Target, methylmalonyl-CoA epimerase: MTIDHVAIVVKDLDATLRFYTETLGFTELYREVIYDQGVEAVGLKAGDSSVELLLPLNETSPVARYRGDAATKLHHTAYRVADIEAALRALKEKGVALIDERPRRGAHGNLIAFLHPKSTGGVLIELCQPSRTRSPE

Starting design, a 70-residue minibinder: RKHMTVEIKLRAKNGDEQAAKDALAMFFLLFSALSSNPDATEQNYKDFLAPSRADLEADGFEVEMEDEWR

Backbone model:
């Protein structure tokens, strides 16, 4: 299990993106609008992992309400697994609370499932199984 | 495209405004994880909202919650 990405909700995407690219030196991998999730997403290369900046498309969305008045706020961490169904079965047997009882489609054709923060100490954790036909963007 | 909208207000019975803000943020963190699923059904949302309200009430918050499936 390795880190796939960290997702951060932002208020000012352009200002935050400039900080990550110009000050911290990250390279932009993609920028896309994901209407189904109500966000504009920018992925930044961090080795074999990424930092994903999420701009809510409107301030009534759940991610915007989670962020509140903060300039940025950590949303979730995502960990790469080879077999997400086996991983979820093992976690259920250990009594871990799940938001997604079964894997579902995430971004870029990946299969994902979220763990419930009550089992993780308050952090939203995603398990992510990469698609074998995953688009580079 | 159909989705659930929710209006929610929390007030801590003991007057702790920061606790209410923290609980509300946690509610929307969880709701955002569910709402990111394009296949979530109205029943999936209702199965989330009722226990969430009950848990918040048990944790000492007054809860005003209204939901609408659109």
């Amino acid at each position: 299990m390795t880190i796939d990405h960290v997702a951060i909700v932002v208020k000012d995407l352009d200002a935050t993106l400039r900080f990550y690219t110009e000050t911290l030196g990250f390279t932009e991998l993609y920028r896309e609008v994901i209407y189904d999730q109500g966000v504009e997403a920018v992925g930044l290369k961090a080795g074999d992992s990424s930092v994903e900046l999420l701009l809510p498309l409107n301030e009534t969305s759940p991610v915007a309400r989670y962020r509140g008045d903060a300039a940025t706020k950590l949303h979730h961490t995502a960990y790469r697994v080879a077999d997400i169904e086996a991983a979820l079965r093992a976690l259920k047997e250990k009594g871990v609370a799940l938001i997604d009882e079964r894997p579902r489609r995430g971004a870029h054709g990946n299969l994902i499932a979220f763990l419930h923060p009550k089992s993780t100490g308050g952090v939203l954790i995603e398990l992510c199984q990469p698609s074998r036909t995953r688009s580079p963007e | 495209r159909k989705h659930m909208t929710v209006e929610i207000k929390l007030r801590a019975k003991n007057g702790d405004e920061q606790a209410a803000k923290d609980a509300l943020a946690m509610f929307f963190l969880l709701f955002s994880a569910l709402s990111s699923n394009p296949d979530a059904t109205e029943q999936n949302y209702k199965d989330f909202l009722a226990p969430s309200r009950a848990d918040l009430e048990a944790d000492g918050f007054e809860v005003e919650m209204e939901d609408e499936w659109r």

The binder laid its first helix across a largely apolar surface of the target. In the middle, binder L29 sat against target Y66, H75 and L124, and one turn along, binder A33 met target I99, F114 and L124. On one flank, binder F28, F31 and S32 gathered around target P62, with F28 extending to target R65 and Y66, and S32 hydrogen bonding to target H75. On the other, binder M26 and L30 leaned on target P117. Near the end of the helix, target R104 made hydrogen bonds to binder A33 and S36 and lay against binder N37.

All the structures and binding outcomes described here were computed, and none was measured in an experiment.

## Variant 1: L29->A + A33->G

The predicted effect of L29->A + A33->G on binding, judged against the starting design, was a large reduction. The variant could not be placed reliably on the target, so there were no new contacts to inspect. Alanine lacks most of the side chain that had reached target Y66, H75 and L124, while glycine removes the methyl that had faced target I99, F114 and L124 and also tends to loosen a helix. Either loss could have been responsible, and neither change was kept.

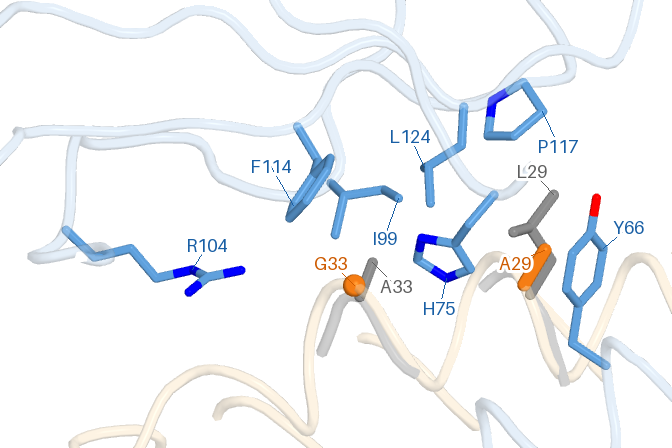
L29->A + A33->G, with old side chains in gray, new ones in orange, and target residues including Y66, H75, F114 and L124 in blue. Dashes in these pictures mark polar contacts in a single prediction; a bond that most other predictions lack is treated as absent in the text.

## Variant 2: E17->K + L30->N

One would expect the E17->K + L30->N variant to bind more tightly than the starting design. Binder position 17 made no consistent contact with the target as either residue. At binder position 30, leucine had touched target H116 and P117, and asparagine kept only P117. Salt bridges also appeared elsewhere, from binder D39 to target R105 and from binder D55 to target K118. A smaller residue at 30 may have let the binder settle differently, but the charge reversal at 17 could also have acted indirectly. Both changes went forward into the working design.

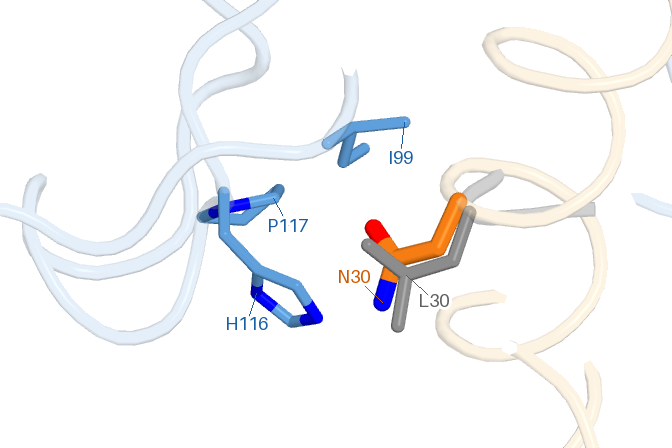
L30->N beside target I99, H116 and P117.

## Variant 3: F28->D

Given F28->D, the prediction was for binding far weaker than that of the working design. The phenylalanine ring had spanned target P62, R65 and Y66. Aspartate stayed against R65 and Y66 and formed a salt bridge with the arginine, but no longer reached P62. An ion pair near solvent was probably poor compensation for a broad apolar face against proline and tyrosine. F28 was retained.

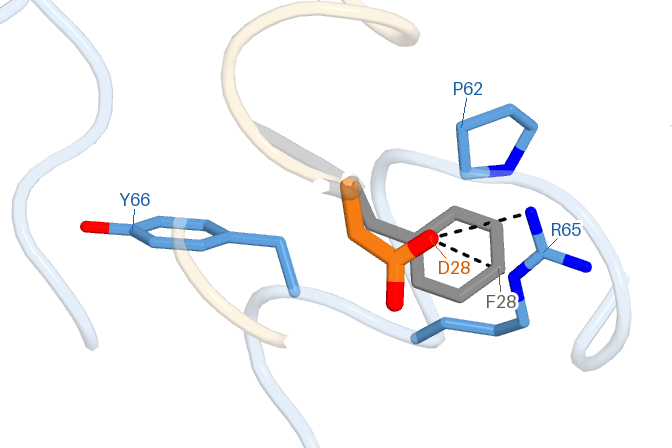
F28->D with target P62, R65 and Y66.

## Variant 4: M26->F + F28->L

Judged against the working design, the computed effect of M26->F + F28->L was a reduction in binding. Binder M26 had touched target P117 and G122, whereas phenylalanine lay against H116, P117 and K118. Leucine at binder position 28 lost target P62, just as aspartate had. Elsewhere, binder N30 and L34 gained contacts, while binder S36 lost target Q37 and binder D39 lost its salt bridge. The repeated loss of P62 suggested that the reach of the F28 ring mattered, although the change at 26 may have contributed. The pair was dropped.

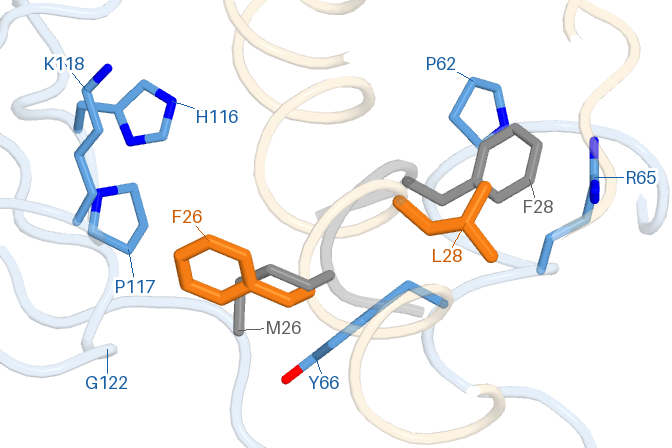
M26->F + F28->L among target P62, R65, Y66, H116, P117, K118 and G122.

## Variant 5: S32->M + A33->I

The S32->M + A33->I variant was expected to bind much more weakly than the working design. Methionine kept the serine's contacts with target P62 and V63 and added Q37, but gave up the hydrogen bond to target H75. Isoleucine had the same partners as alanine. The whole binder shifted, however, pulling its F28 off target R65 and Y66 and its M26 off target G122. My reading is that extra bulk at one or both positions kept the helix from seating as before. Neither change was kept.

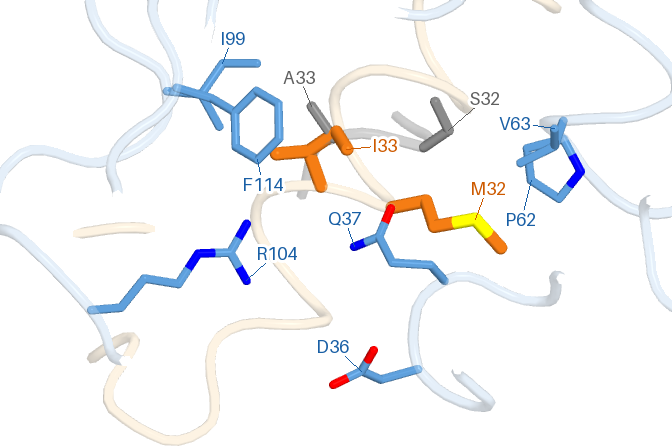
S32->M + A33->I with target residues including Q37, P62, V63, I99 and F114.

## Variant 6: D55->E

Given D55->E, modelled binding was essentially unaltered from the working design. This residue sat on the binder's second helix, and both acids formed a salt bridge with target K118. A flexible lysine can presumably accommodate a partner one methylene longer. The working design kept D55.

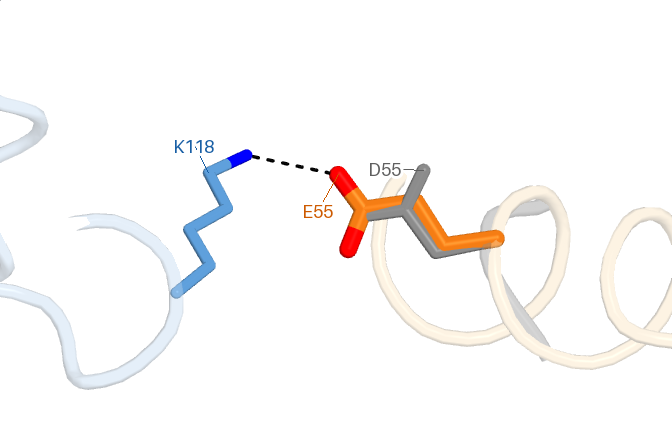
D55->E beside target K118.

## Variant 7: A25->I + L29->N

The effect of A25->I + L29->N, relative to the working design, was a large fall in predicted binding. Binder A25, on the first helix, had only grazed target Y66 and K73, and isoleucine made fuller contact with Y66. Asparagine at 29 kept target Y66 and L124 but lost H75. Binder S36 also lost target Q37 and its backbone hydrogen bond to target R104, and the salt bridge from binder D39 disappeared. A polar amide in the apolar centre of the interface seemed the likelier culprit, though it was not tried alone. Both changes were discarded.

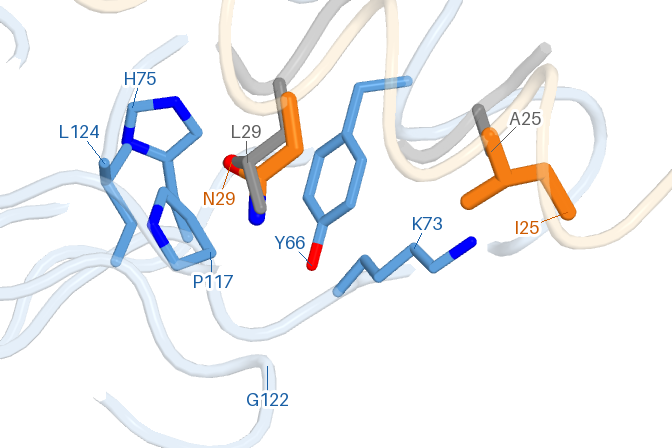
A25->I + L29->N with target residues including Y66, K73, H75 and L124.

## Variant 8: N30->A

One would expect the N30->A variant to bind more tightly than the working design. Asparagine had touched only target P117, while alanine met both H116 and P117, and the neighbouring binder L29 now reached P117 too. The gain came even though binder M26 lost target G122 and binder D39 lost its salt bridge to target R105. Alanine favors a helix and has no amide to strip of water, and its small size may have allowed a closer fit. A30 joined K17 in the working design.

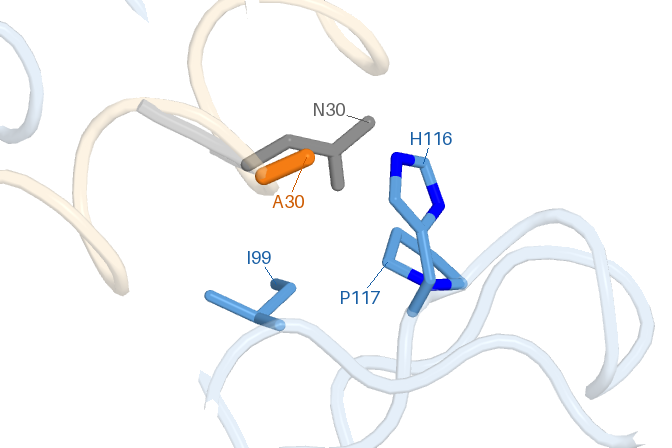
N30->A beside target I99, H116 and P117.

## Variant 9: L29->F

Given L29->F, predicted binding was greatly diminished compared with the new working design. The ring kept target Y66, H75 and L124 but traded P117 for V123, and binder A30 came away from target H116. Being hydrophobic was apparently not enough here. The larger, flat ring probably fitted less well than branched leucine and disturbed the adjoining contact. L29 stayed.

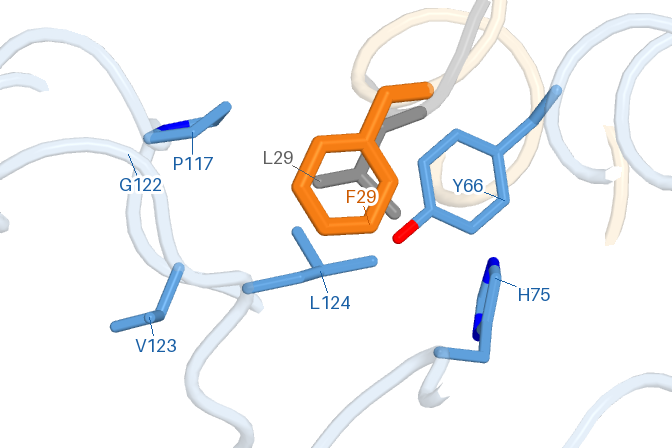
L29->F among target Y66, H75, P117, G122, V123 and L124.

## Variant 10: L29->W + S32->K

The modelled effect of L29->W + S32->K, judged against the working design, was a severe loss of binding. No trustworthy arrangement of the complex emerged, so any explanation rests on the old contacts. Tryptophan may have been too large for the leucine's place among target Y66, H75, P117 and L124. Lysine put a long, charged chain where a small serine had hydrogen bonded to target H75. Neither went forward.

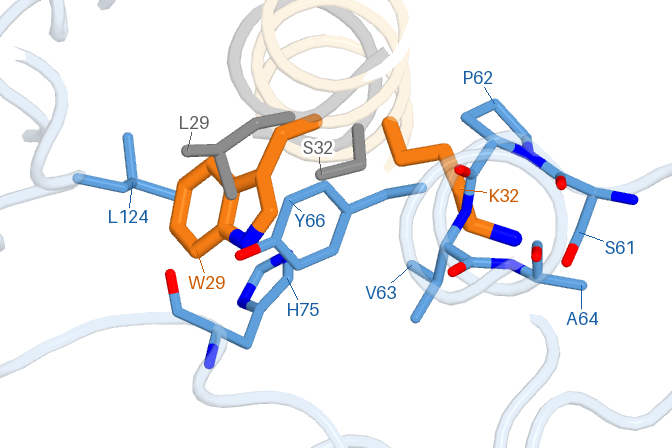
L29->W + S32->K laid onto the earlier design's pose, with target residues including P62, V63, Y66, H75 and L124.

## Variant 11: N37->D

The N37->D variant was expected to bind about as tightly as the working design. In the loop after the binder's first helix, aspartate kept the asparagine's contact with target R104 and added a salt bridge to it. It also came close to the like charge of target D100, and binder S36 lost its backbone hydrogen bond to R104. The gain and the costs plausibly cancelled, and N37 remained.

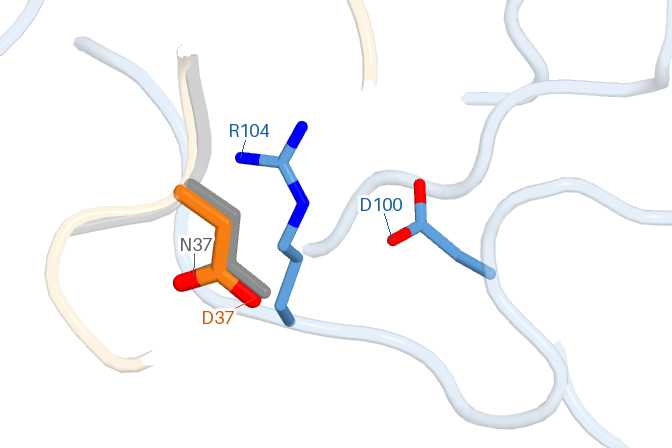
N37->D with target D100 and R104.

## Variant 12: A33->E + N37->E

Given A33->E + N37->E, computed binding fell far below that of the working design. Both glutamates formed salt bridges with target R104, but the hydrogen bonds to that arginine from binder positions 33 and 36 were lost. Binder E33 also lost target I99 and sat near target D100 while still lying against F114 and L124. Since an acid at 37 had been tolerated, I suspect the carboxylate on this apolar patch, although the two changes were not separated. Both were dropped.

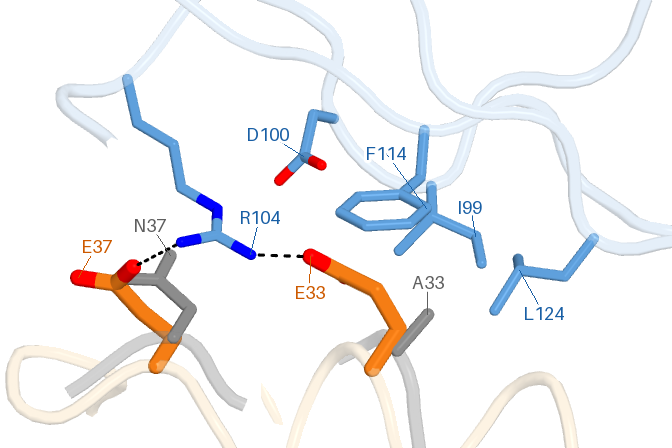
A33->E + N37->E with target I99, D100, R104, F114 and L124.

## Variant 13: L34->K

The predicted effect of L34->K, judged against the working design, was neutral. This leucine on the binder's first helix had only brushed target I99. Lysine made fuller contact with it, presumably through its methylenes, leaving the charge in solvent as one might expect at the rim of an interface. The change was not carried forward.

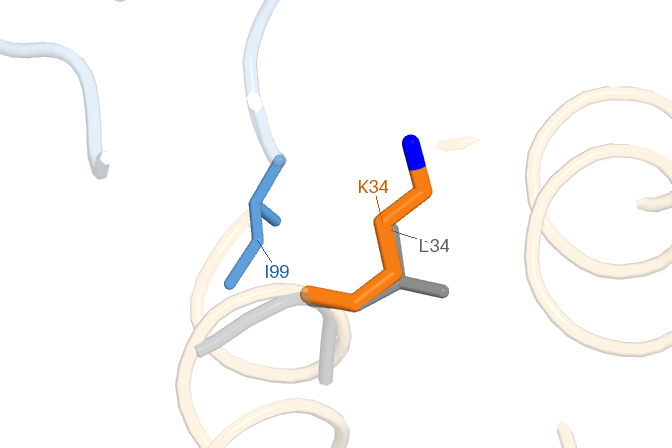
L34->K beside target I99.

## Variant 14: F48->Q

One would expect the F48->Q variant to bind more weakly than the working design. F48, on the binder's second helix, had made only glancing contact with target H116. Glutamine hydrogen bonded to the backbone of target L98, binder A25 gained target Y66, and binder S36 lost its backbone hydrogen bond to target R104. These contacts did not clearly explain the decline; perhaps the ring helped support the binder's own fold. F48 was retained.

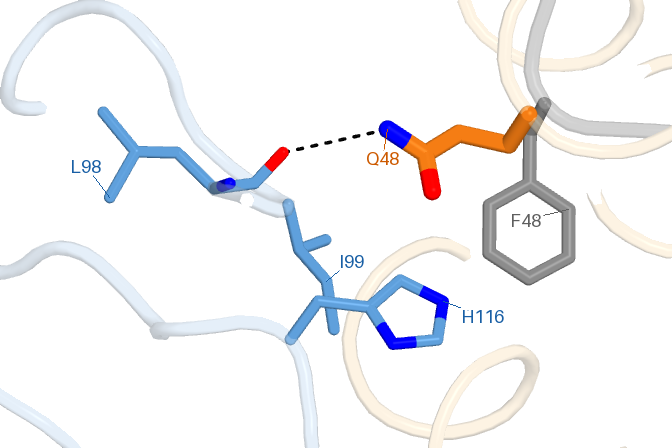
F48->Q with target L98, I99 and H116.

## Variant 15: L34->I

Given L34->I, expected binding was about the same as for the working design. Isoleucine, like leucine, only skimmed target I99, consistent with a tolerant rim position. Binder S36 lost its backbone hydrogen bond to target R104 at no evident cost, suggesting that this bond alone counted for little. L34 stayed.

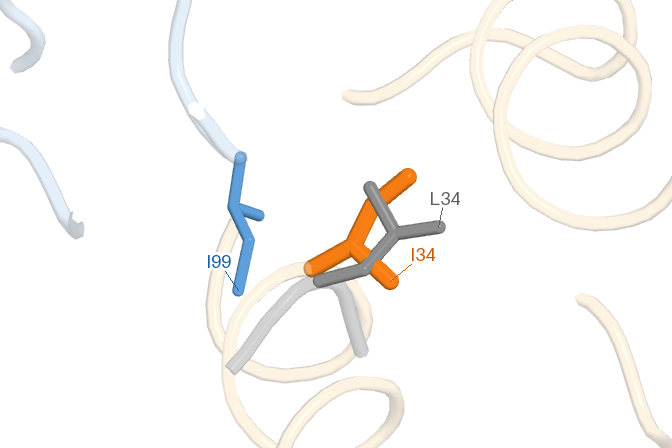
L34->I beside target I99.

## Variant 16: E7->L

The computed effect of E7->L on binding, relative to the working design, was neutral. E7, on the binder's first strand, had been marginally in contact with target R65, and leucine found no lasting partner on the target. The opposite charges had probably contributed little, and the change was not kept.

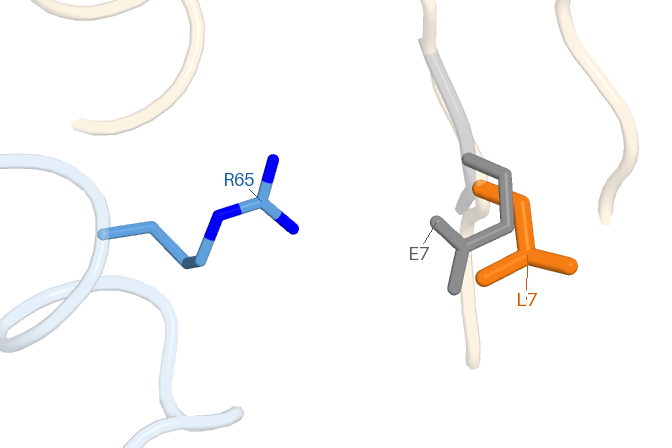
E7->L with target R65.

## The final design and what the target wants

The best design was variant 8, which differed from the start by E17->K + L30->A. It was predicted to bind far better than the starting design, with a confidently modelled interface.

Final sequence: RKHMTVEIKLRAKNGDKQAAKDALAMFFLAFSALSSNPDATEQNYKDFLAPSRADLEADGFEVEMEDEWR

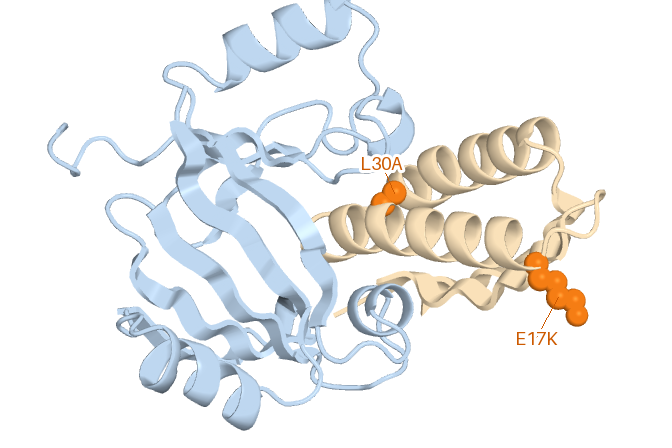
The whole final complex, with the target in pale blue, the binder in pale orange, and the side chains from E17->K + L30->A as orange spheres.

The predictions favor a helix that lies close to this target, with larger apolar side chains at binder positions 28 and 29 and small ones at 30, 32 and 33. Phenylalanine suited 28, spanning target P62, R65 and Y66. Leucine suited 29, among target Y66, H75, P117 and L124. Alanine was preferred to asparagine at 30, against target H116 and P117. Serine at 32, bonded to target H75, and alanine at 33, against target I99, F114 and L124, appear worth keeping, though they were only ever changed alongside another residue.

Around that core, the favored design held binder M26 against target P117, binder F31 against target P62, binder S36 and N37 at target R104, and an acid at binder 55 opposite target K118. Binder positions 7, 34 and 37 tolerated the single changes tried, and the contribution of binder K17 was never isolated. The predictions argue against a polar replacement for binder F48, against an aromatic ring at 29 and, less directly, against a small or polar residue there or added bulk at 32 and 33. They also disfavor giving up a well-fitted apolar contact in the core for a salt bridge.